# Tuning a minibinder against a CENP-V/GFA domain-containing protein

The starting design is a 63-residue minibinder with three helices, set against a CENP-V/GFA domain-containing protein from Alphaproteobacteria. All structures here are modelled, and every effect on binding is a prediction drawn from them, not a measurement.

Target sequence: MPKYEGGCLCGKVRFELNDDPEVAYGCHCRFCQKATGTAFRSGMRYRKENVSINDAELKIYIYTSPEHGRSLNVHFCPSCGTTVTVTTDRFPEAQVMMLGTLDDPSSIKVEMHMFADEGMKWVSFGEGDTVYGKHRLNSDGTPATPLTV

Starting binder: GMIKMSREEFREFAERKLEILKDYPNYEEYRKDILNFMAYGDKLEDKEEFDEYADAVVDYFFF

Structure prediction before any mutation:
Amino acid sequence: MPKYEGGCLCGKVRFELNDDPEVAYGCHCRFCQKATGTAFRSGMRYRKENVSINDAELKIYIYTSPEHGRSLNVHFCPSCGTTVTVTTDRFPEAQVMMLGTLDDPSSIKVEMHMFADEGMKWVSFGEGDTVYGKHRLNSDGTPATPLTV
Amino acid sequence: GMIKMSREEFREFAERKLEILKDYPNYEEYRKDILNFMAYGDKLEDKEEFDEYADAVVDYFFF
Repeated sequence: MPKYEGGCLCGKVRFELNDDPEVAYGCHCRFCQKATGTAFRSGMRYRKENVSINDAELKIYIYTSPEHGRSLNVHFCPSCGTTVTVTTDRFPEAQVMMLGTLDDPSSIKVEMHMFADEGMKWVSFGEGDTVYGKHRLNSDGTPATPLTV
Repeated sequence: GMIKMSREEFREFAERKLEILKDYPNYEEYRKDILNFMAYGDKLEDKEEFDEYADAVVDYFFF
């Protein structure tokens, strides 16, 4: 039996997840805000072998950052508009599943946030959350220091 | 759970990403970052600290 199940709003796209996510996080960057139409994106990174999905039902919007030239593939249900997963050609072995598309999201706790420098100021964080202003790593390769929250 | 890689697996992972990215327009930026990741990862002696670092490196490729 799968550990988690979910799908789009209309039910045409369904998925099963065989394991816990490698990481679950909130991304507050402006791209994630616009792409979801919400304060931040709640994502779950999965290895593709742990995701079973009828992705023939999905359409793909390819976003290429004008600043960096990096592309993200946004997979959505064309019938109801739900974004189900995001992939990148830079890491073909994994994908990000949208936490809000789980049938029961209450068992997944988001305790890490990135790009809080771009975040909406009314968003508050939980006790024990690890919050980064940008990436988890500095440009010189060293670990970033989490913000004091 | 968090990704866990041996040091050898981490090096192989980084080298494979350099190969994937070599034709990207900003390859020199990727190359600099990935070499910095390998150099810093090589200095980490604590297993848990290394595992967390390697997981953070994986996230780099999604952003």

Helix 1 lies along the target loop spanning Arg90 to Glu93. Helices 2 and 3 meet a second target loop, His135 to Pro143, while binder Asp55 and Asp59 form salt bridges with target Arg45 and Arg136. The binder ends in three phenylalanines that reach target residues including Tyr25, Phe91 and Val96. Each step alters the best design so far, called the incumbent.

Step 1. Arg16Tyr replaces a helix 1 arginine that only grazes target Glu93. Predicted affinity roughly matches that of the incumbent, which stays. The tyrosine merely brushes target Pro92 and Glu93, suggesting that neither side chain contributes much in this pose.

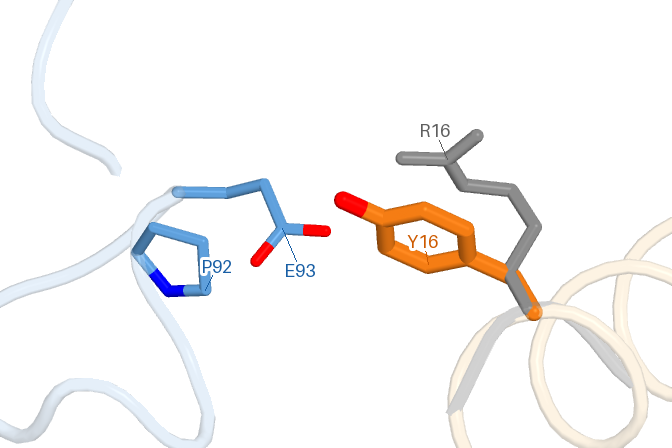
Arg16Tyr, with the old side chain in gray, the new one in orange, and target Pro92 and Glu93 in blue. In every panel, a dashed line is a polar contact in that particular model; only those that persist from model to model count as bonds in the text.

Step 2. Lys17Gln changes a helix 1 lysine that rests on target Phe91 and forms a salt bridge with Glu93. Interaction with the target is predicted to be strongly disfavoured, and the lysine is kept. The variant cannot be placed reliably on the target, so there are no new contacts to read. Glutamine may give up the charge pairing without offering enough nonpolar surface in return.

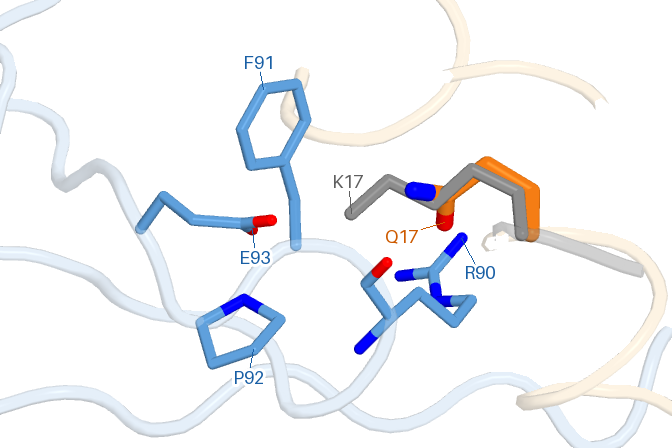
Lys17Gln, overlaid on the earlier design's pose, beside target Arg90, Phe91, Pro92 and Glu93.

Step 3. Asn36Tyr in helix 2 comes with Tyr53Ser in helix 3. The asparagine touches target Asp140, while the old tyrosine covers target Leu137, Gly141 and Pro143 and hydrogen-bonds to the Gly141 backbone. The pair appears highly detrimental to modelled binding and is dropped. Again no dependable pose emerges. Removing the ring at 53 is a plausible cause, but so is adding bulk at 36.

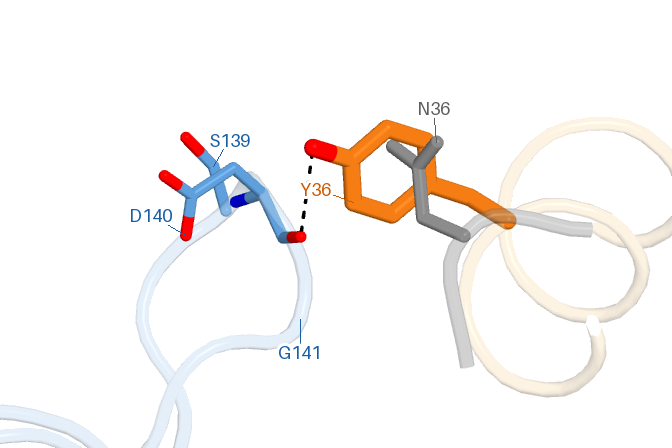
Asn36Tyr near target Ser139, Asp140 and Gly141.

Step 4. Phe13Gly removes a helix 1 ring that leans on target Phe91. In this model, the binder appears no better or worse at binding, and the incumbent stands. Glycine makes no lasting contact, while binder Lys17 now lies against target Arg90. The ring seems dispensable here, or its loss is offset.

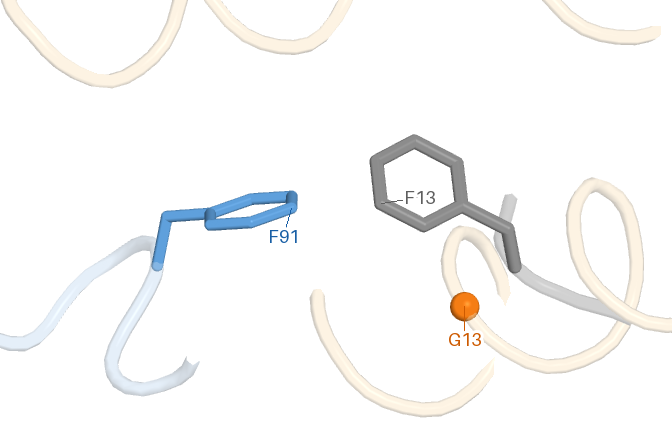
Phe13Gly beside target Phe91.

Step 5. Ile20Leu alters a helix 1 residue that skims target Asp89 and Pro92, and Val58Ala trims a helix 3 residue lying against target Arg45 and Phe91. The prediction suggests better binding, and both are carried forward. Leu20 settles onto target Arg90 and Pro92, while Ala58 retains only the Phe91 contact. Leucine branches farther from the backbone than isoleucine and may fit the loop better. Both new residues also favour helices, so either could be responsible.

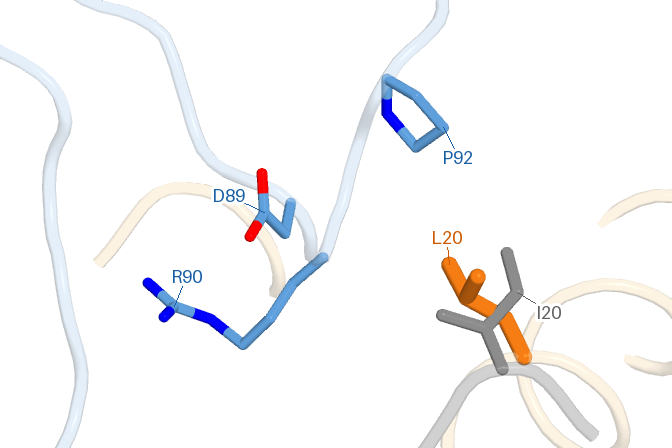
Ile20Leu with target Asp89, Arg90 and Pro92.

Step 6. Asp33Ile replaces a helix 2 carboxylate that hardly reaches target Ser139. The computed effect on binding, judged against the incumbent, is an improvement, and the substitution is kept. Ile33 packs against that serine, and binder Asn36 gains a hydrogen bond to its backbone. A nonpolar side chain probably sits more easily against this loop than a charge that must shed water to approach it.

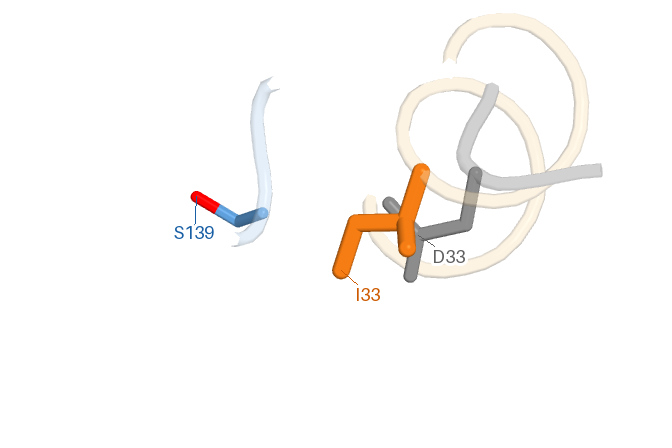
Asp33Ile next to target Ser139.

Step 7. Gly1Leu, Ala58Phe and Tyr60Phe arrive together. The terminal glycine grazes target Pro21 to Val23; in helix 3, the alanine meets target Phe91 and the tyrosine target His135. Predicted affinity decreases relative to the incumbent, so none is kept. Leu1 stays peripheral, Phe58 adds contact with target Arg45, and Phe60 holds the histidine. These contacts do not explain the decline, though a ring at 58 may be too bulky.

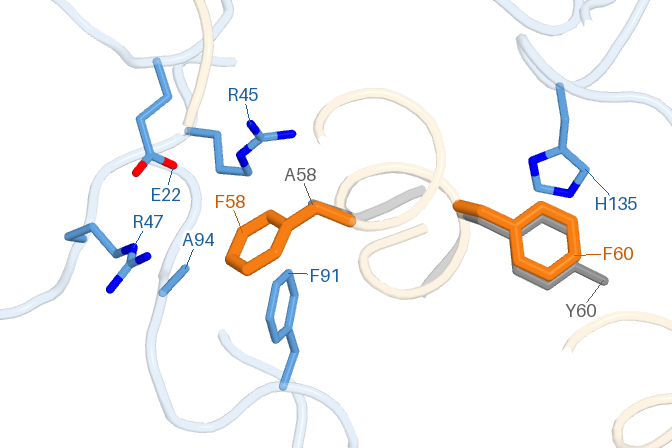
Ala58Phe and Tyr60Phe among target residues including Arg45, Phe91 and His135.

Step 8. Ile3Val, Lys17Leu and Tyr30Asp span the opening loop and the first two helices. The isoleucine touches target Glu22 and Arg47, the lysine engages target Arg90 and Glu93, and the tyrosine rests on target Arg70. Interaction is predicted to be favoured, and this variant becomes the incumbent. Asp30 forms a salt bridge with target Arg70, Leu17 lies along target Arg90, and Val3 makes little contact. The new charge pair and nonpolar packing are both plausible contributors. In this combination, the lysine's salt bridge is apparently unnecessary.

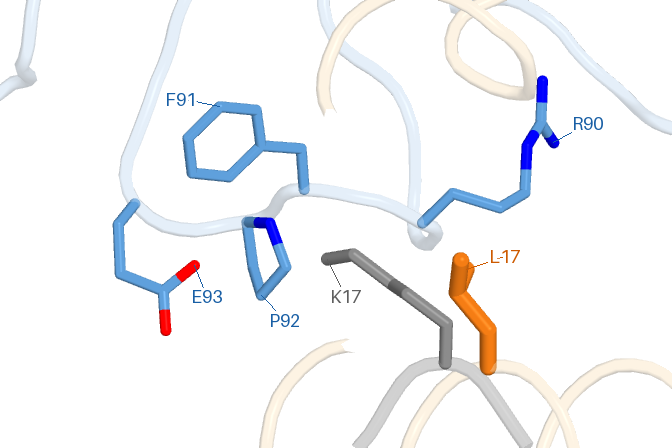
Lys17Leu facing target Arg90 through Glu93.

Step 9. Phe37Gln, Tyr60Val and Phe61Tyr change three aromatics. Phe37 in helix 2 covers target Leu137 and Gly141, Tyr60 meets target His135 and Leu137, and Phe61 in the tail leans on target Arg70. The set appears severely detrimental to predicted binding and is discarded. Gln37 loses the glycine contact and Tyr61 the arginine contact, while Val60 keeps both partners. Binder Tyr24 also loses a hydrogen bond to target Asp89. Thinner packing at several sites may add up.

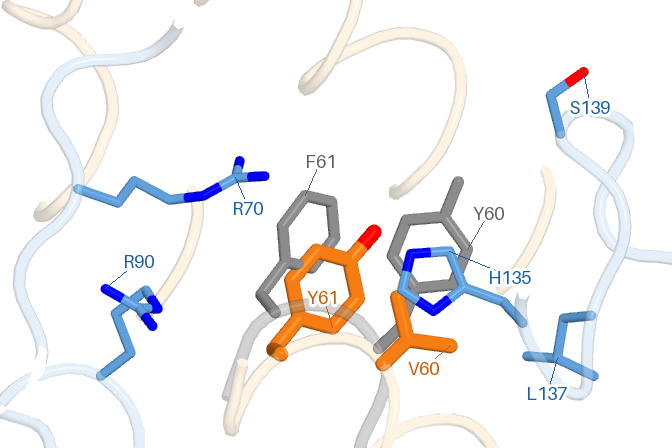
Tyr60Val and Phe61Tyr with target Arg70, Arg90, His135 and Leu137.

Step 10. Phe37Leu changes the same helix 2 ring, and Phe62Tyr adds a hydroxyl to a tail ring nestled among target Leu72, Val86, Thr87, Thr88, Phe91 and Val96. In this model, the pair leaves the binder worse at binding, so the incumbent remains. Leu37 keeps its partners, and Tyr62 gains hydrogen bonds to the backbones of target Val86 and Val96. Those bonds may not repay burying a hydroxyl, and contacts with target Asp89 and Pro92 are lost elsewhere. The leucine could share the blame.

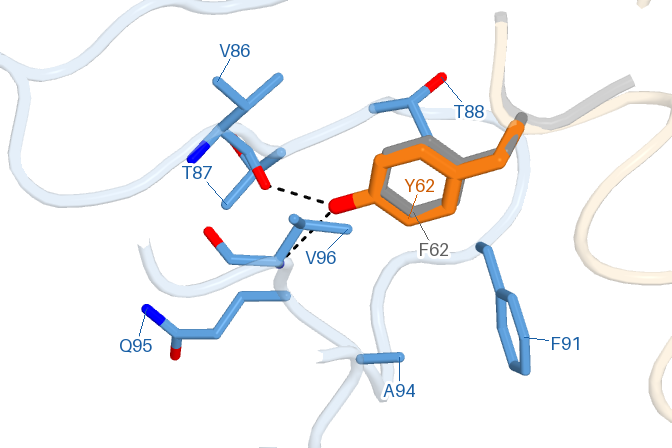
Phe62Tyr among target residues including Val86, Thr88, Phe91 and Val96.

Step 11. Tyr40Phe takes the hydroxyl off a helix 2 ring lying across target Gly141, Thr142 and Pro143. The computation suggests essentially unchanged binding, and tyrosine is retained. Phenylalanine covers the same stretch, implying that the hydroxyl adds little.

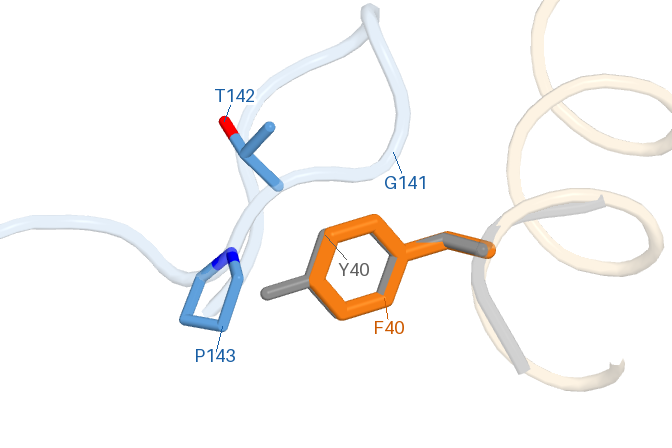
Tyr40Phe over target Gly141, Thr142 and Pro143.

Step 12. Gly1Arg, at the lightly engaged terminus, accompanies Tyr53Gln and Asp59Gln in helix 3. Tyr53 covers target Leu137, Gly141 and Pro143, and Asp59 pairs with target Arg45 and Arg136. The predicted effect on binding is a large reduction, and all three are dropped. Gln53 keeps the hydrogen bond to target Gly141 but loses the packing. Gln59 trades both salt bridges for a hydrogen bond to target Arg136 and contact with Met114. Either loss could be costly, whereas Arg1 scarcely reaches the target.

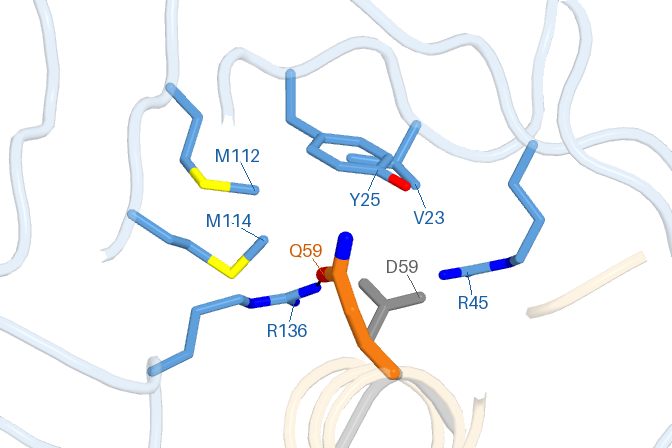
Asp59Gln near target Tyr25, Arg45, Met114 and Arg136.

Step 13. Val3Ile restores the original residue where valine just brushes target Glu22. Expected affinity is about level with the incumbent's, so valine stays. Isoleucine makes only glancing contacts, which suggests that the gain in step 8 comes from position 17, position 30 or both.

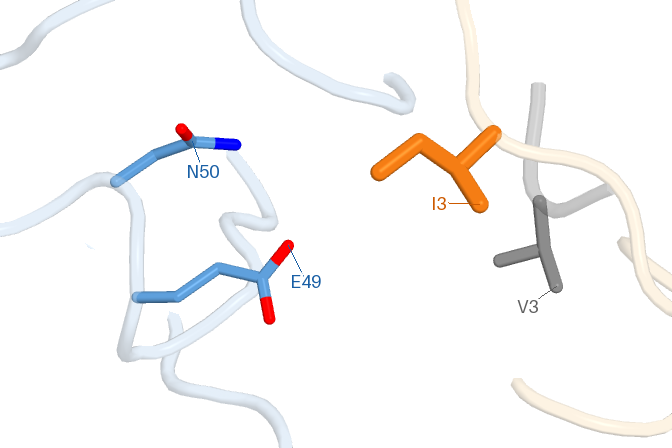
Val3Ile, with the old binder overlaid on the new pose, near target Glu49 and Asn50.

Step 14. Gly1Arg and Phe63Asn alter both ends of the binder. The glycine skims target Pro21 and Glu22, and the phenylalanine rests on target Tyr25 and Leu72. Interaction is predicted to be largely unaffected, and neither is adopted. Asn63 hydrogen-bonds to target Tyr25 and Arg41, while Arg1 makes a backbone hydrogen bond with target Pro21. Polar contacts may compensate for the missing ring.

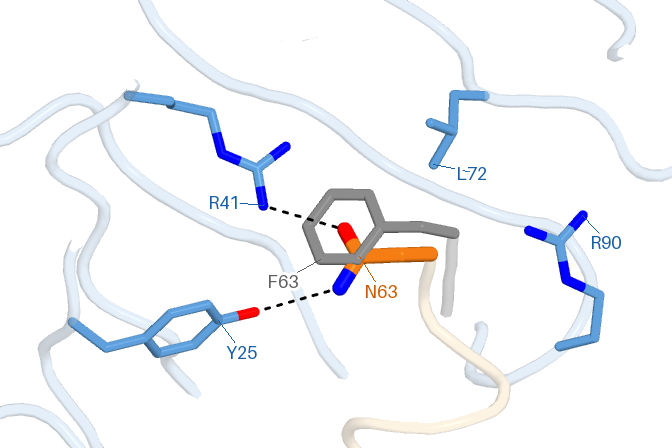
Phe63Asn with target Tyr25, Arg41, Leu72 and Arg90.

Step 15. Phe13Ile changes the helix 1 ring that sits on target Phe91. It appears detrimental to modelled binding and is not kept. Ile13 still touches that residue, but binder Leu20 loses target Asp89, and binder Leu21 loses target Arg70 and Arg90. Since glycine is tolerated here in the starting design, the likelier problem is that isoleucine's branched shape shifts the helix.

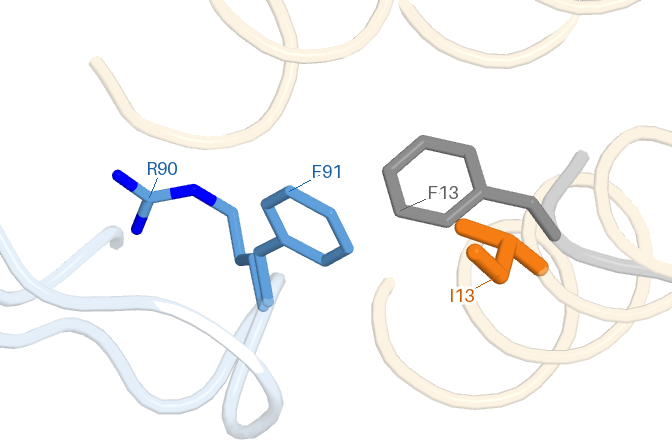
Phe13Ile beside target Arg90 and Phe91.

Step 16. Phe37Tyr and Tyr40Gln change two helix 2 rings that together cover target Leu137 and Gly141 to Pro143. In this model, the binder appears worse at binding, and the incumbent holds. Tyr37 keeps its packing and adds a hydrogen bond to the backbone of target Asn138, but Gln40 loses target Thr142 and Pro143. That lost coverage is a likely cause, though the two effects cannot be separated.

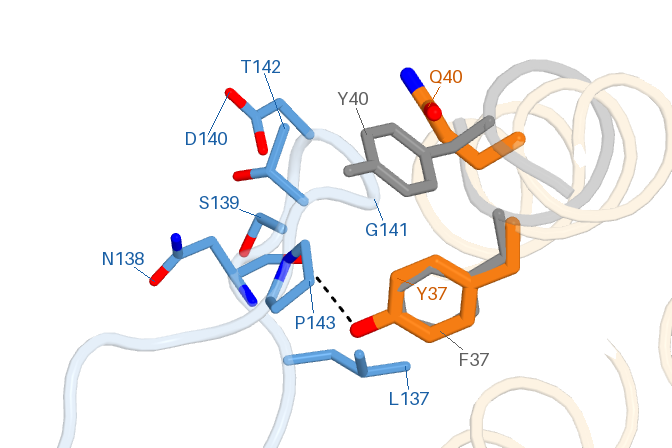
Phe37Tyr and Tyr40Gln along target Leu137 through Pro143.

Step 17. Tyr40Arg replaces the ring over target Gly141 to Pro143, and Phe61Ile the ring on target Arg70. The prediction suggests far poorer binding, and both are dropped. Arg40 loses the glycine contact, and Ile61 packs against target Arg90 instead of Arg70. Binder Leu21 and Tyr24 lose contacts too, as in step 9, hinting that Phe61 helps organize this region.

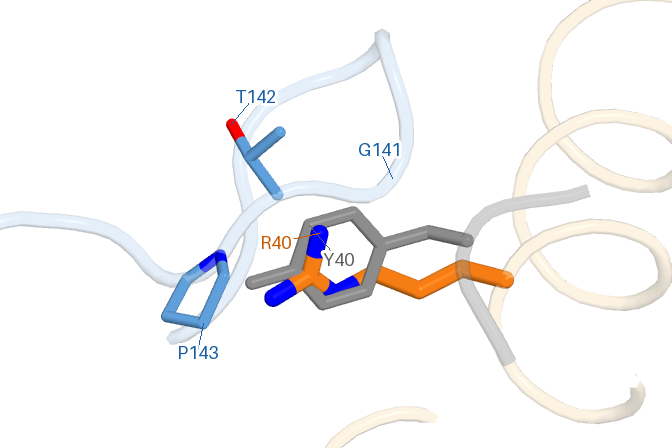
Tyr40Arg against target Gly141, Thr142 and Pro143.

The best design overall is the incumbent from step 8, predicted to bind far better than the start, with a confidently modelled interface. It carries Ile3Val, Lys17Leu, Ile20Leu, Tyr30Asp, Asp33Ile and Val58Ala.

Final binder: GMVKMSREEFREFAERLLELLKDYPNYEEDRKIILNFMAYGDKLEDKEEFDEYADAVADYFFF

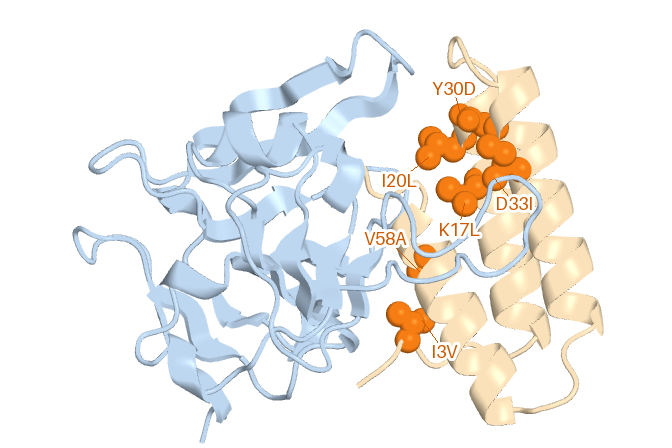
The final complex, with the target in pale blue, the binder in pale orange, and side chains that differ from the start as orange spheres.

The predictions favour a binder that covers two target loops with nonpolar side chains. Leucines at binder positions 17, 20 and 21 gather around target Arg90, while binder Ile33, Phe37, Tyr53 and an aromatic ring at 40 cover target Leu137 to Pro143. In the binder's tail, Phe61 rests on target Arg70 and Phe62 fills the site around target Val86 and Val96. Carboxylates suit the target's arginines: binder Asp30 for Arg70, and binder Asp55 and Asp59 for Arg45 and Arg136. A small residue serves at binder position 58, and positions 1, 3 and 63 seem more forgiving.

The predictions disfavour glutamine at binder position 17, isoleucine at 13, and variants that swap the rings at 37, 40 or 53 for polar, nonaromatic side chains, alter Phe61 or Phe62, or neutralize Asp59. Most of these warnings rest on combined substitutions, so individual blame is uncertain. Extra hydrogen bonds do not rescue the variants with tyrosine at 37 or 62, so preserving nonpolar packing and charge pairing appears to be the better guide.